A phenylalanine on a β-strand, with aliphatic side chains nearby and glutamates along one flank, marks this site on a lipocalin-like domain-containing protein from Flavobacterium. The binder was a helical miniprotein of 74 residues. All structures and effects described here came from computation, and none from experiment.

Target: MKKLFMVASMALAIVSLNSCGSDDGGNGGVSSAKLIGKWEHDTEKVTAAGQVLQPEQAYSENEPGCSKDYIQFAENGTFTLGDYWSSDCDLDTTAASWTIDGKDVTVSGTNVDTETFTVVSVSATKLKVKYVEAINGVNFTEEYTFTKAAQ

Starting binder: SEFEAFAADVRDVISDLLAAGNLSDETKQLIVAMYRADKVARSIREFRRMFSPEQWEFLQELLRELDRRRRAAQ

The two are predicted to dock like this:
């Protein structure tokens, strides 16, 4: 692949089709101020059909020996994905816009499909999100955790 | 297309395995691998959508030319 618009693979893991499912029960809105900053990928987990298909493990797309892939929310509405995709630790960045409605973050841009993911929880140091995608009517839920990077 | 038919077959296998239940750890790992392969396949299709037909044709001609030059340098 030419460009890491195969970032789509990473971006689809984070920024993907909206979920219709009801889960996590009743968390209210998420303060956008807590999201501001750079978040490094930490772990991933996959569930479907009420089963854990992949237990929580280190984020598989982090390139060994390189800095961690990240997402970044800016106060001005810019969303940035950082992907260290090669053994030379080349960084490919993709810029987009973000908004939030309740717990749901929507990311959009000129060269990206509009995608929505849910903030499960956020603190000063940790972020957990989930993405849901249906395959033949079966919902796959991907959960990702992040740690706050120094800005 | 053959690519789309294969992708549909993969999705059918995924849903059939999940419906059967009582999945071994090995089968779960296979389902995740197939799910991720499906996402990669969709990403390639979405990449193509980002170009106008004219831009896509130009890109394909460029890639064919680079491939010809690489083969000629062998």

In the starting model, the binder's first two helices covered that phenylalanine, F140, and the target's nonpolar V46, L53, I135 and V138. Polar contacts reached the target's N136, Q54, E44, E133 and E142. Mutations below always refer to the binder.

## Step 1: V32W/F47M

V32W/F47M was predicted to weaken binding. The binder's V32, on helix 2, had rested against the target's V46, L53 and Q54, while F47 on helix 3 had no lasting contact. The variant could not be placed reliably. Tryptophan may have been too bulky for the valine's space, though losing F47 could also have disturbed the fold.

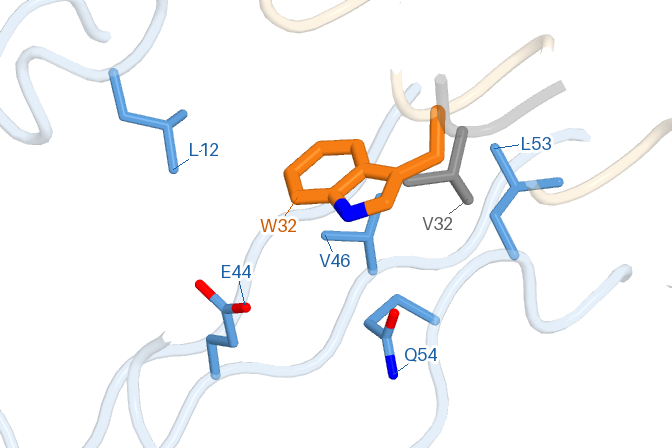
V32W near the target's V46, L53 and Q54, with the old side chain in gray, the new one in orange and target residues in blue. These views use one predicted model apiece and draw its polar contacts as dashes; the text counts only contacts that most of the models share.

## Step 2: L18E/I31E/M50L

With L18E/I31E/M50L, computed binding fell steeply. The binder's L18 and I31, from helices 1 and 2, had both covered the target's L53 and F140, with L18 also reaching A48 and V138; M50 lay off the interface. No dependable complex emerged. Burying carboxylates against hydrocarbon strips them of water without offering a partner, which probably explains the loss.

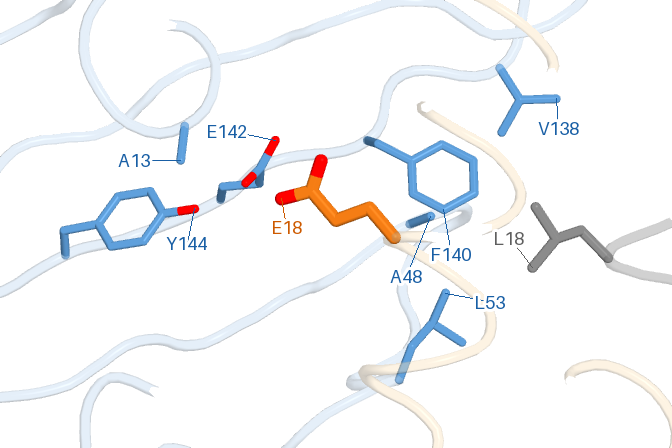
L18E, overlaid on the earlier design's pose, with the target's A48, L53, V138 and F140.

## Step 3: K28L/E46K

K28L/E46K was predicted to bind worse. The binder's K28 on helix 2 had leaned on the target's L53, and E46 on helix 3 had no regular partner. Leucine would seem a reasonable neighbour for L53, yet the variant's placement was uncertain. The contacts left this result unexplained.

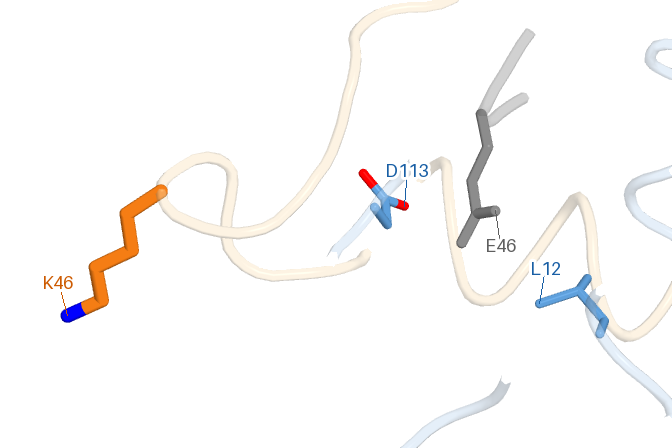
E46K, superposed on the earlier design's pose, with the target's L12 and D113.

## Step 4: I31F/I44L/R49H

The predicted effect of I31F/I44L/R49H was strongly negative. Only the binder's I31 had touched the target, at L53 and F140; the other positions were on helix 3. The model gave no trustworthy arrangement. Phenylalanine preserved the nonpolar character, so its larger, rigid shape was a plausible but unproven cause.

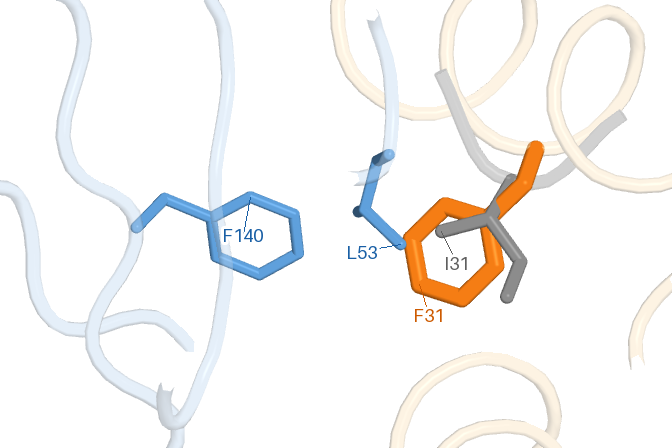
I31F beside the target's L53 and F140.

## Step 5: A5R/S15T/Q29K

Computed binding went up with A5R/S15T/Q29K, which became the running best. The binder's S15 on helix 1 had hydrogen-bonded to the target's N136, whereas T15 nestled against I135, N136 and V138. Threonine's extra methyl group may suit this partly nonpolar turn. Positions 5 and 29 stayed clear of the target, but their added positive charge might have complemented its acidic surface. The binder also moved, bringing K39 against the target's E133, so no single mutation could take the credit.

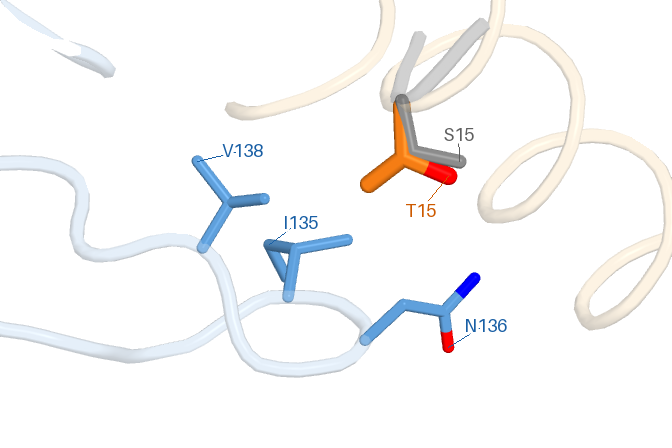
S15T with the target's I135, N136 and V138.

## Step 6: Y35F/A37Q

Y35F/A37Q left predicted binding essentially unchanged and was not retained. On helix 2, the binder's F35 kept the tyrosine's contacts with the target's I135, F140 and E142 but lacked its hydrogen bond to E142. The binder's Q37 newly grazed the target's F5. As the binder resettled, L18 gained a backbone-mediated hydrogen bond to the target's Q51, while I31 left F140 and K39 left E133. The hydroxyl at position 35 appeared dispensable.

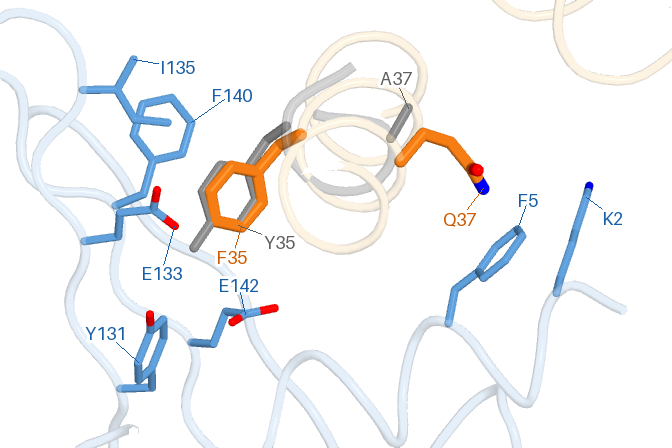
Y35F and A37Q with the target's F5, I135, F140 and E142.

## Step 7: I14K/Y35N/R49Y

I14K/Y35N/R49Y was predicted to weaken binding severely. The binder's I14, on helix 1, and Y35 had both covered the target's I135 and F140, whereas R49 lay outside the interface. No reliable binding mode was found. A charged lysine and a short polar asparagine were probably poor replacements over such an oily surface.

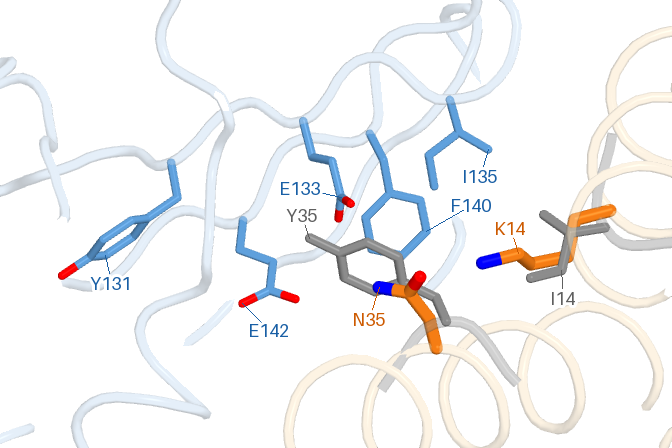
Y35N and I14K near the target's I135, F140 and E142.

## Step 8: Y35I/K39R/V40M

For Y35I/K39R/V40M, computed binding went down. The binder's I35 still touched the target's I135 and F140 but no longer reached E142. On the same helix, R39 went beyond the lysine's simple contact with E133, forming salt bridges to the target's E133 and E142 and meeting Y131. Position 40 stayed uninvolved. In the altered orientation, the binder's L18 lost L53, I31 lost F140 and R36 lost its hydrogen bond to Q54. The new ion pairs apparently could not offset poorer nonpolar packing.

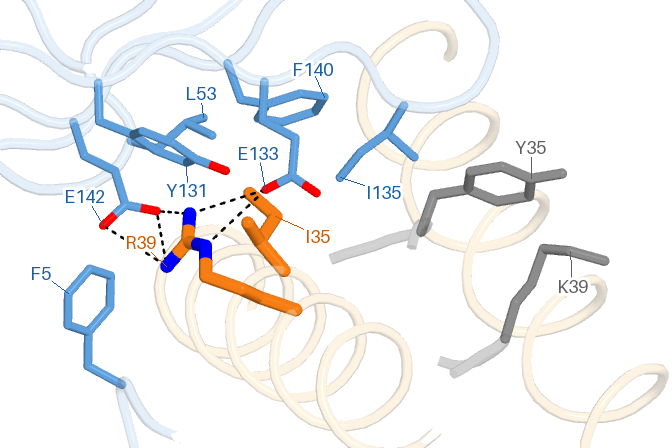
K39R and Y35I, with the old binder overlaid on the new pose, near the target's Y131, E133, F140 and E142.

## Step 9: V32F/Y35I

V32F/Y35I was predicted to bind much worse. The binder's F32 kept the target's V46 but exchanged L53 for Q54, and I35 again fell short of E142. The binder shifted: I31 left F140, K39 left E133, and R36 traded Q54 for polar contacts with the target's S60 and E61. Together with the earlier tryptophan, this suggested that large rings fit poorly at position 32.

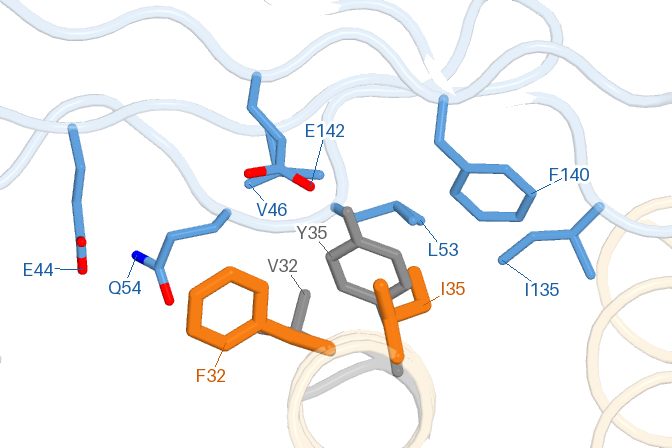
Y35I and V32F with the target's V46, L53, Q54, F140 and E142.

## Step 10: R36N/F51I

The predicted effect of R36N/F51I was neutral, and the running best stood. The binder's R36 on helix 2 had formed a salt bridge with the target's E44 and a hydrogen bond with Q54; N36 merely brushed K3. Loop position 51 made no contact either way, and a repositioning separated the binder's K39 from E133. The arginine's bonds may have been worth little because water competes well for exposed polar groups.

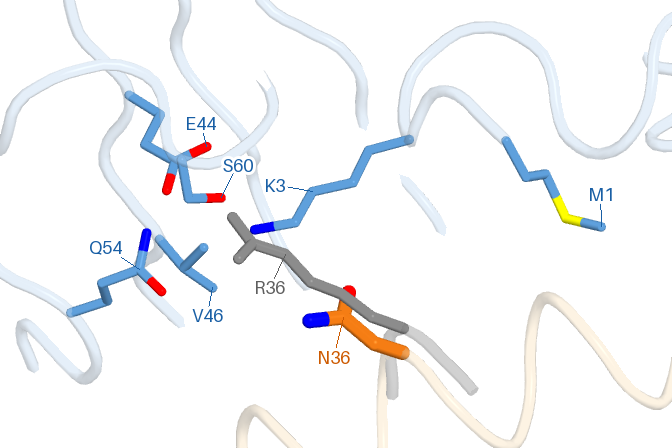
R36N with the target's K3, E44 and Q54.

## Step 11: L18M/I31K/D38E

Computed binding dropped sharply with L18M/I31K/D38E. In the running best, the binder's L18 touched the target's L53 and F140, I31 touched F140, and D38 on helix 2 only skimmed I135. The variant had no well-defined placement. Methionine and glutamate were conservative replacements, making a lysine charge against F140 the likeliest cause.

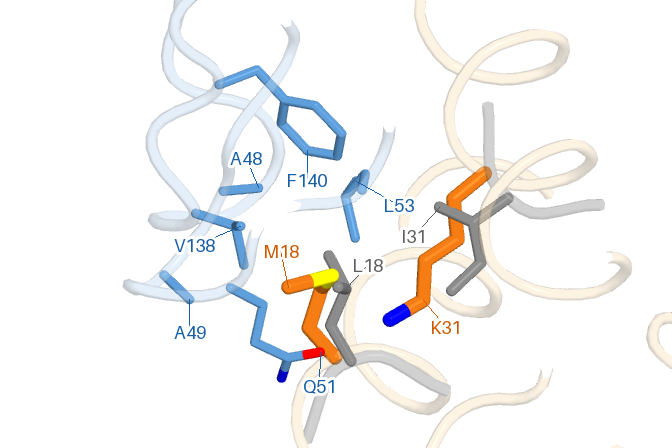
L18M and I31K near the target's L53, V138 and F140.

## Step 12: I31F/S43Y

I31F/S43Y had a large negative predicted effect. The binder's I31 had lain against the target's F140, while S43, in a loop, had no persistent partner. Again the complex could not be modelled with confidence. A second steep loss with F31, among different companions, strengthened the inference that this position needed isoleucine's compact shape as well as its hydrophobicity.

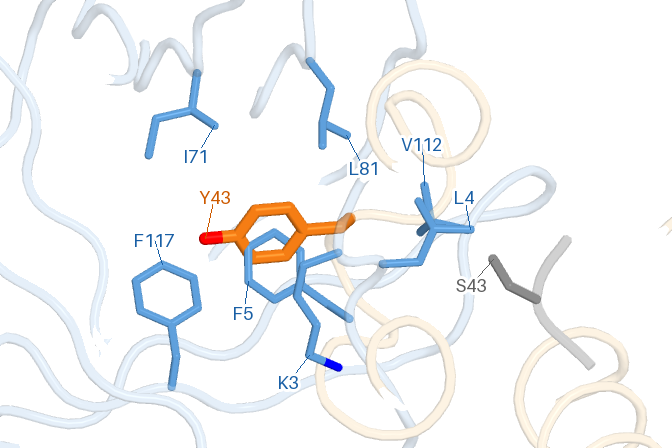
S43Y, laid over the earlier design's pose, with the target's K3, L4 and F5.

## Step 13: L23W/R36H/R49K

L23W/R36H/R49K was predicted to weaken binding greatly. The binder's loop residue L23 had lightly touched the target's Q51 and L53, which W23 did not. H36 gave up the bonds to the target's E44 and Q54 for a glancing contact with E142, position 49 remained uninvolved, and the binder moved. Since N36 had shed the same bonds without predicted cost, their loss alone was an unlikely explanation. Tryptophan may have distorted the loop.

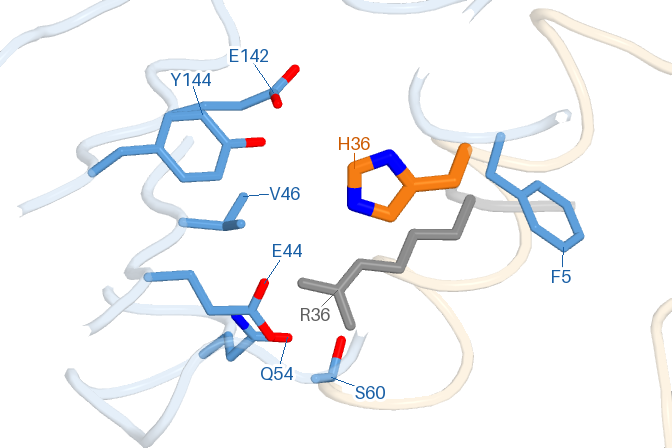
R36H with the target's E44, Q54 and E142.

## Step 14: R11W/E46M/R48L

R11W/E46M/R48L lowered computed binding. The binder's R11 on helix 1 had touched the target's I135 and made a backbone-mediated hydrogen bond with N136. W11 lay against I135, N136 and F140 without that bond. On helix 3, M46 lost a faint contact with the target's M1, and position 48 had none. Although the binder's L18 gained a hydrogen bond to Q51, both I14 and L18 left F140, and T15 left N136. The indole seemed to displace helix 1 from its existing contacts.

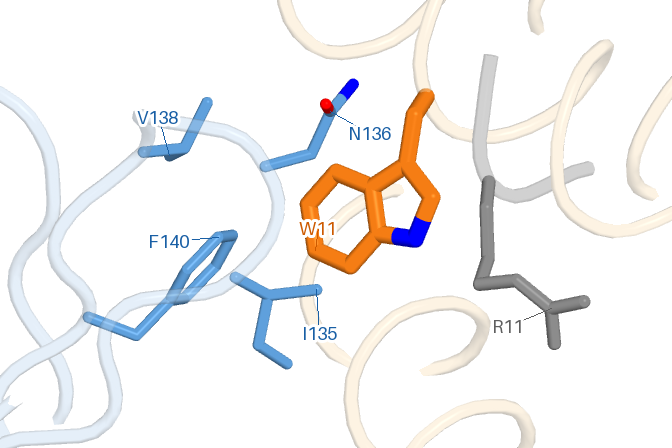
R11W with the target's I135, N136, V138 and F140.

## Step 15: T15I/E46W

T15I/E46W was predicted to bind about as well as the running best, which was kept. The binder's I15 retained the target's I135 and V138 but not N136, and W46 lost the slight contact with M1. With the binder reseated, L18 gained the hydrogen bond to Q51, R11 lost its bond to N136, and I31 left F140. Either β-branched residue appeared acceptable at position 15.

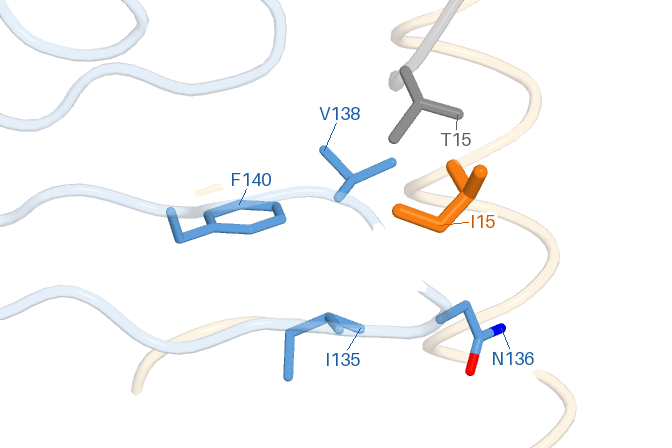
T15I, with the old binder superposed on the new pose, beside the target's I135, N136 and V138.

## Step 16: V40G/R69A

V40G/R69A was predicted to strengthen binding greatly and became the running best. Neither the binder's V40 on helix 2 nor R69 on helix 4 had steadily engaged the target. Afterwards the binder sat differently, with G40 just reaching the target's A8 and A69 still apart. Such sparse contacts did not explain the gain. Glycine may have made room for the target's N-terminal segment, but the mutations were never tested separately.

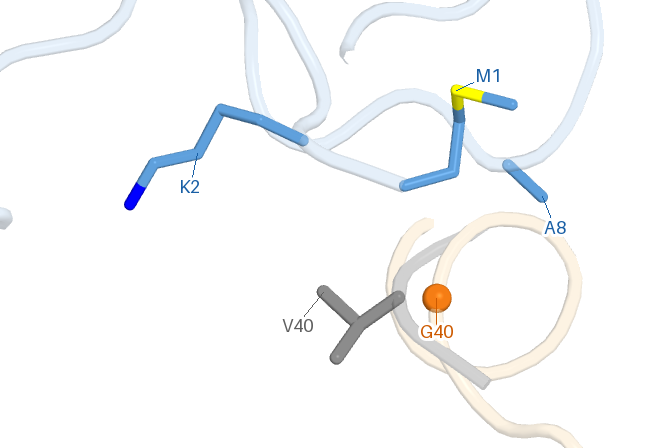
V40G near the target's M1, K2 and A8.

## Step 17: L23T/Y35E/R36T

The predicted effect of L23T/Y35E/R36T was negative. The binder's T23 turned a light contact into a hydrogen bond with the target's Q51, and T36 abandoned E44 and Q54 to touch V7 and bond to its backbone. E35 still met I135 and F140, but put a negative charge beside the target's E142, where tyrosine had hydrogen-bonded. The binder's D38 also approached the target's E133. Charge repulsion and the missing ring probably outweighed the new bonds.

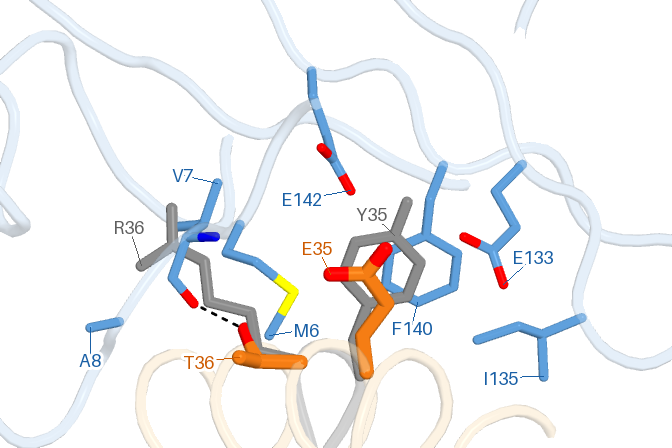
Y35E and R36T with the target's V7, I135, F140 and E142.

## The resulting design

The best design came from step 16 and carried A5R/S15T/Q29K/V40G/R69A. It had a confidently modelled interface and was predicted to bind far better than the starting binder.

Final binder: SEFERFAADVRDVITDLLAAGNLSDETKKLIVAMYRADKGARSIREFRRMFSPEQWEFLQELLRELDRARRAAQ

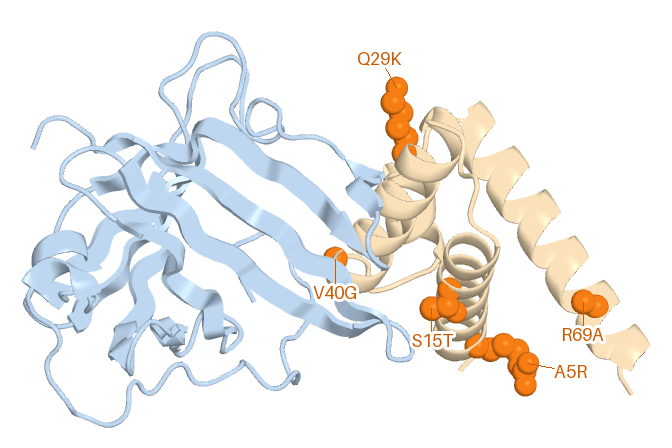
The final complex, with the target in pale blue, the binder in pale orange and side chains that differ from the start as orange spheres.

## What the target favored

Because mutations came in groups, these preferences remained inferences. The predictions favored close nonpolar coverage of the target's F140, I135, L53 and V46, supplied by isoleucines at binder positions 14 and 31, leucine at 18, valine at 32 and an aromatic ring, tyrosine or phenylalanine, at 35. Threonine or isoleucine suited position 15, beside the target's I135 and V138.

At the rim, the best design kept R11 and D12 against the target's N136, K28 against L53, and K39 paired with E142. Its R36 bridged to E44, though asparagine was tolerated there. Glycine at 40 with alanine at 69 was strongly favored, for unclear reasons.

The predictions disfavored charges at binder positions 14, 18 and 31, large rings at 11, 31 and 32, and non-aromatic residues at 35, including an acid facing the target's E142. Extra polar bonds did not rescue variants that disturbed the nonpolar cover over F140.